An arginine on a surface loop stands out at this site on the target, a bacterial ATPase (the sequence may be just one domain of it). Both chains of the starting antibody Fv gather around it, while nearby aromatic residues offer a greasier surface. Every structure and binding outcome here comes from computation, not measurement.

The target: MNKIRQDFHIRASKETVFRALTDPILIEQWSESRAIMDSKIGTRFSLFNGYIIGQNIEIGLNEKIVQNWRARNWRQDSTVSMHLVKTAGGTKVELKQDGIPDAEYVSIQQGWNKFYLGKLQRYFGEARHL

The starting Fv: VH: QVQLVQSGAEVKKPGSSVKVSCKASGYTFTNDVIHWVRQAPGQGLEWMGWILMSNGRTQYNEKFKGRVTITADKSTSTAYMELSSLRSEDTAVYYCARQEGTIWYWGQGTTVTVSS VL: DIQMTQSPSSLSASVGDRVTITCKASQNIWPFVAWYQQKPGKAPKSLISSADYLASGVPSRFSGSGSGTDFTLTISSLQPEDFATYFCQQNLKKKETFGQGTKVEIK

Modelled complex:
């Protein structure tokens, strides 16, 4: 089993970043893919047209999101945590993911950068206003 | 295990409407997405739209803008596709498909024939 | 809108042959590609999701590959039951798009 530890720097407030990660309408705006999300503990979610599915385990408003999380209908869930930390330029998202199948590690790491938090970072880096 | 049962074949005149039903049996999932896809005789697959069963949110192929309406009845686990202002080129087999994760489970299809 | 172009439109092959079908997307969509098999008079059936993930119950002679804009479905040893039409699909965007299909005929 593999793990990811990576920070993303997003040019928006913690409140804006948290909404962008939990409001399905906003998720669909920056991701351009279908999202099903309810930011309540215990609720199931689906992101990127069903590529990622999981369950919300812990939600700290504007502070953190912890999820059981899998891609491509993996047989076992990984655990994803995203902690939001205020910075001078916006928000740092501290990503931790444990329990990634070894064969999937490269694709998941690329996906975080290309489609998920990396794309969100580029979305706000275009000097857009919310 | 999951089965989708669609309503029966229909013969329609140009200018009329058709409403096809798609009932899910075996399971009810809160995050079900139902797609509608059609296939004209000898042709490929053409995606028409999807509906999120839990709240009725939809996305449509703009080719059908103004002519297709996809609805759902969560209490009966049934989705509906209505196509209005029918033309002969709407003659096709109409499929519903339930998406779970990345896998689609297809209904048996409903033949709609539009003849003048 | 993302366009999906399959080639060839049809092919004939013998039992035991290795068959490849290609699909080209109008933009980089990896890994958001699926493949479907459709037999005459039947609904499509999922074969491959996420470019290379084999669906449950699908024989291991089927495989998917590709990156960027170019994707391939391979049947390593064609069987008589593999006579069908095959479709690729993009599912990166909220609006879905299918390729035109490839008809595989057994000699």
């Amino acid at each position: 089993m593999n793990k990811i530890r990576q920070d993303f720097h997003i040019r928006a407030s913690k409140e804006t970043v948290f909404r962008a990660l939990t409001d399905p309408i906003l998720i669909e705006q920056w991701s351009e893919s279908r999202a099903i999300m309810d930011s309540k503990i215990g609720t199931r979610f689906s992101l990127f047209n069903g590529y990622i599915i999981g369950q919300n385990i812990e939600i700290g408003l504007n502070e953190k999101i912890v999820q059981n999380w899998r891609a491509r209908n993996w047989r076992q869930d990984s655990t994803v945590s995203m902690h939001l930390v205020k910075t001078a330029g916006g928000t740092k998202v501290e990503l931790k993911q444990d329990g990634i199948p070894d064969a999937e590690y490269v694709s998941i790491q690329q996906g975080w950068n290309k489609f998920y938090l990396g794309k969100l970072q580029r979305y706000f880096g275009e000097a857009r206003h919310l | 295990q999951v089965q989708l049962v669609q309503s029966g074949a229909e013969v329609k005149k140009p200018g009329s409407s058709v409403k096809v039903s798609c009932k899910a049996s075996g399971y009810t999932f809160t995050n079900d997405v139902i797609h509608w896809v059609r296939q004209a005789p000898g042709q490929g697959l053409e995606w028409m739209g999807w509906i999120l069963m839990s709240n009725g949110r939809t996305q449509y192929n703009e080719k059908f803008k103004g002519r297709v309406t996809i609805t759902a009845d969560k209490s009966t686990s049934t989705a509906y596709m209505e196509l209005s202002s029918l033309r002969s080129e709407d003659t096709a087999v109409y499929y519903c498909a339930r998406q779970e994760g990345t896998i689609w489970y297809w209904g048996q299809g409903t033949t709609v024939t539009v003849s003048s | 809108d993302i366009q999906m172009t399959q080639s060839p439109s049809s092919l004939s092959a013998s039992v035991g042959d290795r068959v490849t079908i290609t699909c080209k997307a109008s933009q980089n969509i990896w890994p958001f590609v699926a493949w479907y098999q459709q037999k005459p008079g039947k609904a499509p059936k999922s074969l491959i999701s996420s470019a290379d993930y084999l669906a449950s119950g699908v024989p291991s002679r089927f495989s998917g590959s590709g990156s960027g804009t170019d994707f391939t479905l391979t049947i390593s040893s064609l069987q008589p039951e593999d006579f069908a039409t095959y479709f690729c699909q993009q599912n990166l965007k909220k609006k879905e798009t299918f390729g035109q299909g490839t008809k595989v005929e057994i000699k």

Numbering runs sequentially along each chain, not by an antibody scheme. Binder residues are marked heavy or light, and the arginine is the target's Arg34. Each variant is built on, and compared with, the working design, the best so far.

## Heavy 31

Heavy Asn31, in CDR-H1, rests against target Ile36. Say we engineer in Asn31Leu: is the prediction a gain, a loss or no real change in binding?

A gain, and this becomes the working design. Leucine keeps Ile36 and reaches the target's Arg44, Phe45 and Ser46. A nonpolar side chain probably covers this strand better than an amide does.

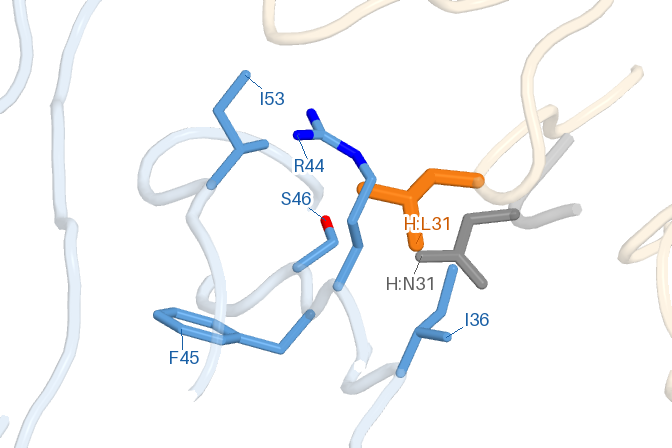
Heavy Asn31Leu beside target Ile36, Arg44, Phe45 and Ser46, with the old side chain gray, the new orange and the target's residues blue. Here and below, any dashes link polar atoms that lie close in one sampled model; some don't hold up in repeat predictions, and the text doesn't count them.

## Light 93

Light Lys93, in CDR-L3, forms a salt bridge with target Glu32 and a backbone hydrogen bond to Asn49. Would you expect Lys93Gly to destabilise the complex?

Yes, the complex is likely destabilised, so lysine stays. The backbone bond survives, but the salt bridge goes, as does light Glu96's hydrogen bond to target Asn49. Lost charge pairing and a floppier loop may both contribute.

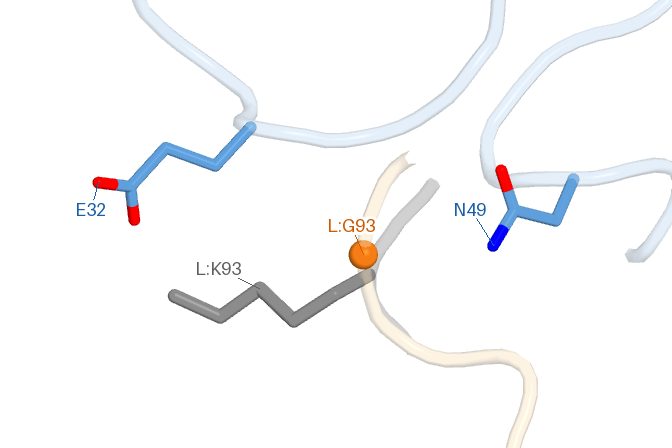
Light Lys93Gly with target Glu32 and Asn49.

## Heavy 100

Heavy Glu100, in CDR-H3, has no lasting contact with the target. Is the Glu100Asp variant predicted to bind more strongly or more weakly?

Neither, it is about on par, and glutamate stays. Aspartate only grazes target Asn73, so shortening this acid seems to matter little.

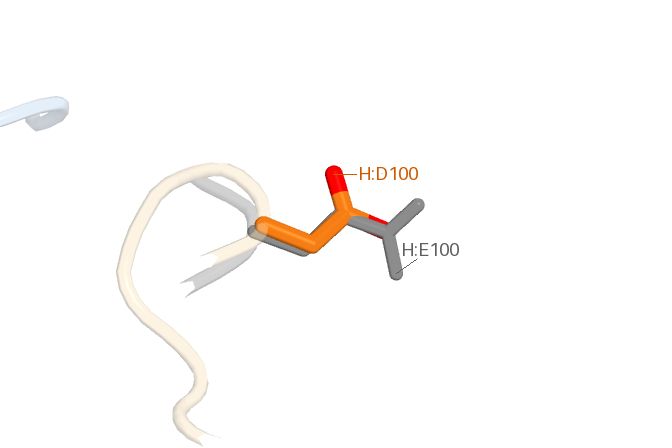
Heavy Glu100Asp, with no target residue near enough to draw.

## Heavy 33

Heavy Val33, in CDR-H1, lies against target Arg34. Should Val33Leu bring a gain, a loss or no real change in predicted binding?

A loss, so valine stays. Leucine still meets Arg34, and heavy Thr102 gains a hydrogen bond to target Asn73, but light Lys94 and Glu96 lose theirs to target Glu32 and Asn49. The extra bulk may nudge the light chain out of register.

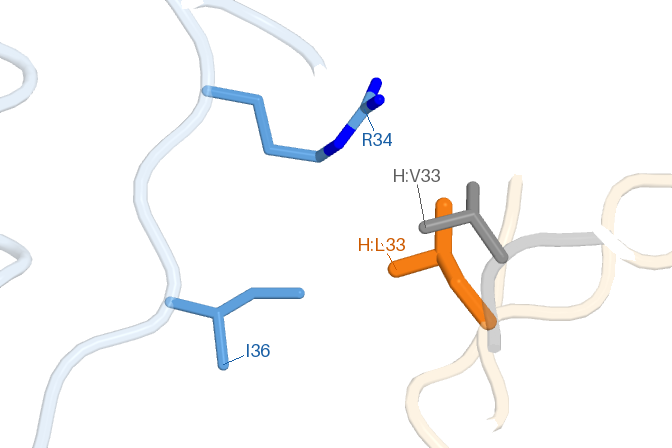
Heavy Val33Leu with target Arg34 and Ile36.

## Heavy 101

Heavy Gly101, in CDR-H3, only brushes target Asn49, Gly50 and Asn73. Would you expect Gly101Gln to destabilise the complex?

No, the complex is likely stabilised, and the mutation joins the working design. Glutamine lies against target Ile53 and Arg72 and hydrogen-bonds to the Arg72 backbone, apparently filling space that glycine leaves empty.

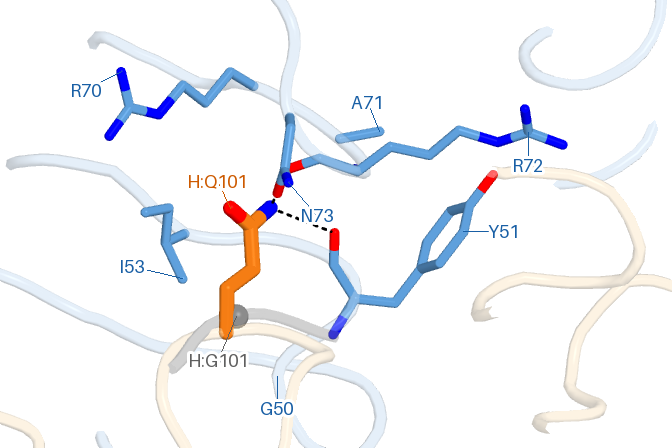
Heavy Gly101Gln near target Ile53, Arg72 and Asn73.

## Light 96

Light Glu96, in CDR-L3, makes a salt bridge with target Arg34 and a hydrogen bond to Asn49. Is Glu96Tyr modelled as a stronger or weaker binder?

Weaker, so glutamate stays. Tyrosine hydrogen-bonds to both residues but cannot balance the arginine's charge. Light Lys93 also loses its bond to target Asn49, which suggests the ring crowds the loop.

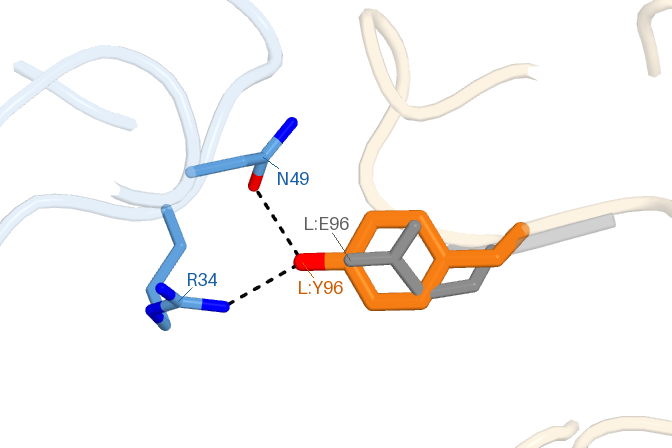
Light Glu96Tyr with target Arg34 and Asn49.

## Light 30, 52 and 91

Light Trp30 touches target Ser107, light Asp52 pairs with target Arg72, and the light Asn91 backbone bonds to target Asn49. With Trp30Thr/Asp52Glu/Asn91Val, does predicted binding rise, fall or hold?

It roughly holds, and the working design stands. Threonine skims target Phe115, glutamate loses the salt bridge, and valine keeps the backbone bond. The lost contacts may be dispensable here, or the mutations may offset one another.

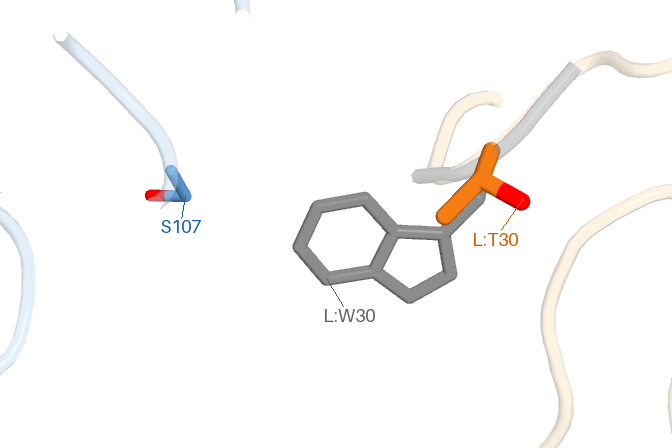
Light Trp30Thr with target Ser107.

## Light 52, 92 and 94

Light Asp52 pairs with target Arg72. Light Leu92 touches target Phe115 and bonds through its backbone to Ser33, while light Lys94 lies along target Glu32 to Arg34 and pairs with Glu28. Would you expect Asp52Thr/Leu92Asp/Lys94Gln to destabilise the complex?

Yes, it is likely destabilised by a wide margin, and the variant is dropped. Both salt bridges vanish, and Asp92 leaves Phe115, its backbone now bonding to target Asn49. Losing charge pairs and nonpolar cover together could explain this, though no single mutation can be blamed.

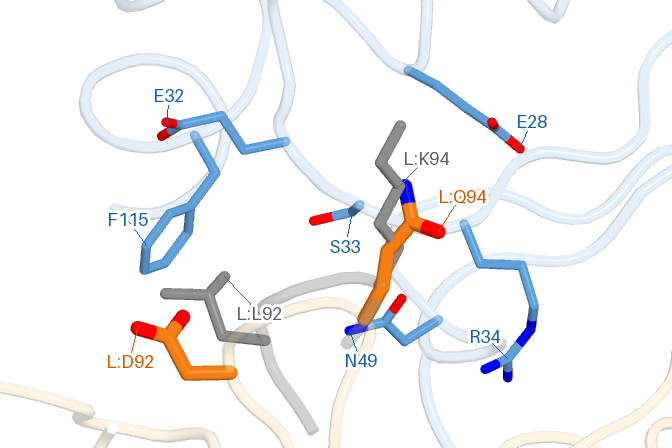
Light Lys94Gln/Leu92Asp with target Glu28, Ser33, Arg34 and Phe115.

## Heavy 28 and 52, light 32

Heavy Thr28 makes no steady contact, heavy Leu52 meets target Arg34 and Ile36, and light Phe32 touches target Phe48, Tyr51 and Phe115. Is heavy Thr28Ile/Leu52Ile with light Phe32Leu predicted to be stronger or weaker?

Stronger, and all three enter the working design. Heavy Ile28 stays clear of the target and Ile52 keeps the same partners. Light Leu32 retains only Tyr51, but light Trp30 now reaches Phe48 and Tyr51, while light Asn28 trades a bond to target Lys114 for contact with Phe115. The smaller leucine may let tryptophan settle in, though the credit cannot be divided.

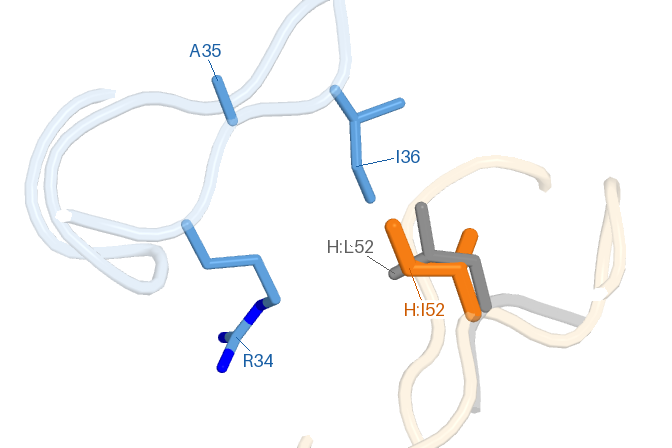
Heavy Leu52Ile with target Arg34, Ala35 and Ile36.

## Heavy 31 and 50, light 50

Heavy Leu31 covers target Ile36, Arg44 to Ser46 and now Ile53, and heavy Trp50 flanks target Arg34. Light Ser50 touches target Tyr51 and Arg72, with a backbone bond to the latter. Say we introduce heavy Leu31Tyr/Trp50Leu and light Ser50Met: predicted gain, loss or no real change?

A large loss, so none is kept. Tyrosine bonds to the Arg44 backbone but gives up Phe45, Ser46 and Ile53, and methionine loses the Arg72 bond. Heavy Leu50 still touches Arg34, but heavy Val33 and Ile52 no longer do. Both the strand patch and the arginine's enclosure appear to suffer.

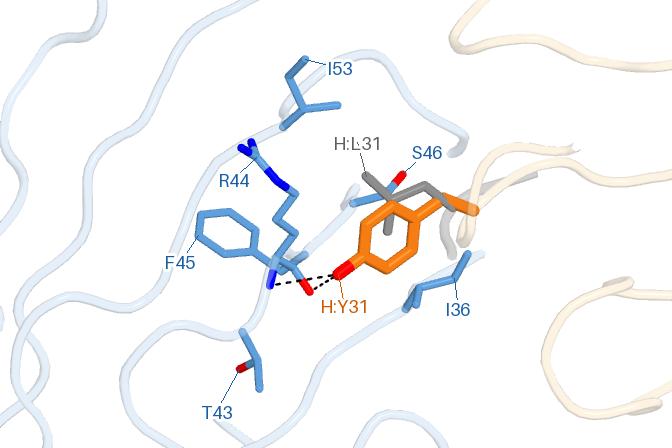
Heavy Leu31Tyr with target Ile36, Arg44, Phe45, Ser46 and Ile53.

## Light 91

Light Asn91, in CDR-L3, hydrogen-bonds to target Asn49 through its backbone. Would you expect Asn91Gly to destabilise the complex?

No, stability likely stays about the same, and asparagine remains. Glycine makes the same bond, as valine did, so the side chain seems to matter little.

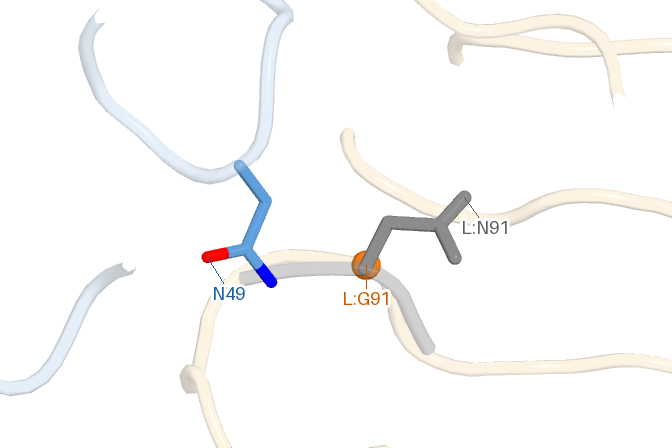
Light Asn91Gly with target Asn49.

## Light 28, 30 and 52

Light Asn28 touches target Phe115, and light Asp52 pairs with target Arg72. Light Trp30 nestles among target Phe48, Tyr51, Gly111 and Phe115 and hydrogen-bonds to Ser107. Is Asn28Thr/Trp30Arg/Asp52Leu expected to bind more strongly or more weakly?

More weakly, and it is set aside. Threonine and leucine make no lasting contact, while arginine keeps Phe115 and bonds to target Ser33. Replacing tryptophan may cost more now that it fills the aromatic patch, but this variant does not isolate that effect.

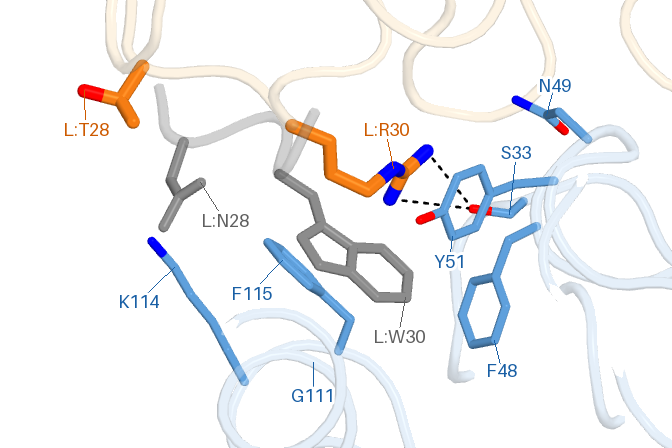
Light Trp30Arg/Asn28Thr near target Ser33, Phe48, Tyr51 and Phe115.

## Heavy 31 and 101, light 32

Heavy Leu31 covers the target's patch around Phe45, heavy Gln101 touches target Ile53, and light Leu32 meets target Tyr51. Does heavy Leu31Asp/Gln101Gly with light Leu32Ala give a predicted gain, a loss or no real change?

A loss, leaving the working design unchanged. Aspartate forms a salt bridge with target Arg44 but leaves Phe45, Ser46 and Ile53. Glycine makes only glancing contacts, alanine has no steady partner, and light Trp30 loses target Phe48 and Tyr51. The new charge pair apparently cannot repay so much lost packing.

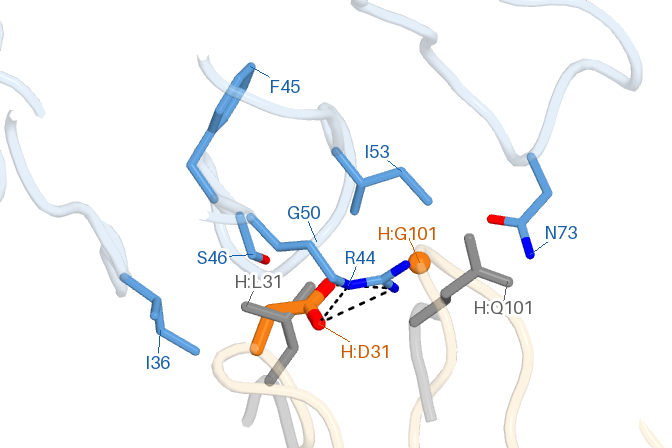
Heavy Leu31Asp/Gln101Gly with target Ile36, Arg44, Phe45, Ser46 and Ile53.

## Heavy 99

Heavy Gln99, in CDR-H3, hydrogen-bonds to target Arg34 and the Asn49 backbone. Would you expect Gln99Met to destabilise the complex?

No, stability is likely about unchanged, and glutamine stays. Methionine merely brushes both residues, while light Leu92 gains a backbone bond to Asn49. That may compensate, or glutamine's bonds may add little.

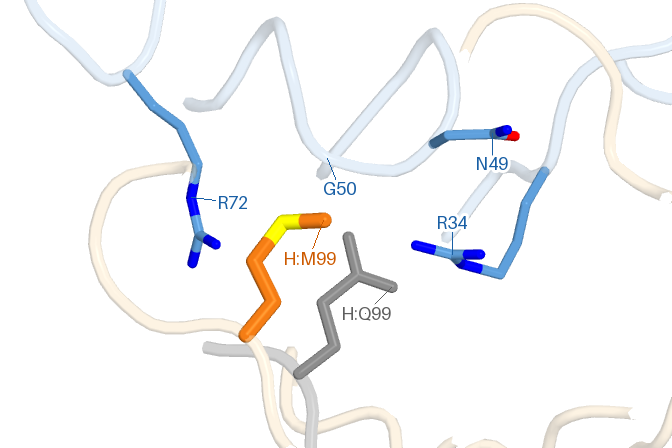
Heavy Gln99Met with target Arg34 and Asn49.

## What the target wants

The best design overall carries heavy Thr28Ile/Asn31Leu/Leu52Ile/Gly101Gln and light Phe32Leu. It is predicted to bind far better than the start, with a confidently modelled interface.

Its sequence: VH: QVQLVQSGAEVKKPGSSVKVSCKASGYIFTLDVIHWVRQAPGQGLEWMGWIIMSNGRTQYNEKFKGRVTITADKSTSTAYMELSSLRSEDTAVYYCARQEQTIWYWGQGTTVTVSS VL: DIQMTQSPSSLSASVGDRVTITCKASQNIWPLVAWYQQKPGKAPKSLISSADYLASGVPSRFSGSGSGTDFTLTISSLQPEDFATYFCQQNLKKKETFGQGTKVEIK

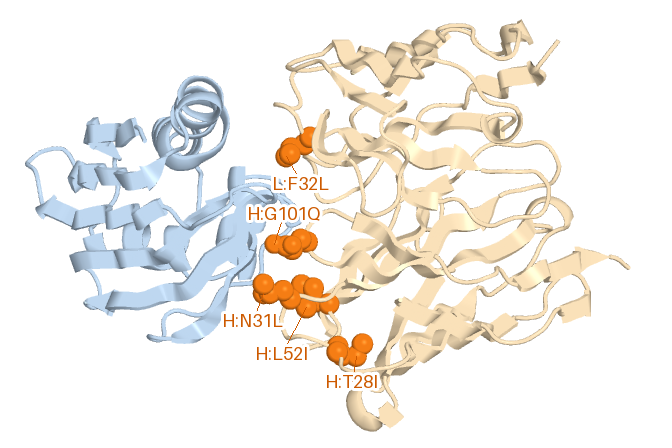
The final complex, target pale blue and binder pale orange, with side chains that differ from the start as orange spheres.

The predictions favor surrounding target Arg34 with an acid at light 96 and snug nonpolar residues: heavy Val33, Trp50 and Ile52. They favor leucine at heavy 31 over the target's strand patch, glutamine at heavy 101 reaching Ile53, and lysine at light 93 facing target Glu32. With less certainty, since the mutations came in groups, they favor light Trp30, Leu32 and Leu92 against the target's aromatics, and light Lys94 near its Glu28.

Heavy 99, heavy 100 and light 91 tolerate the substitutions tried. The predictions argue against extra bulk at heavy 33, removing the charge at light 93 or 96, and trading broad packing for an isolated polar contact.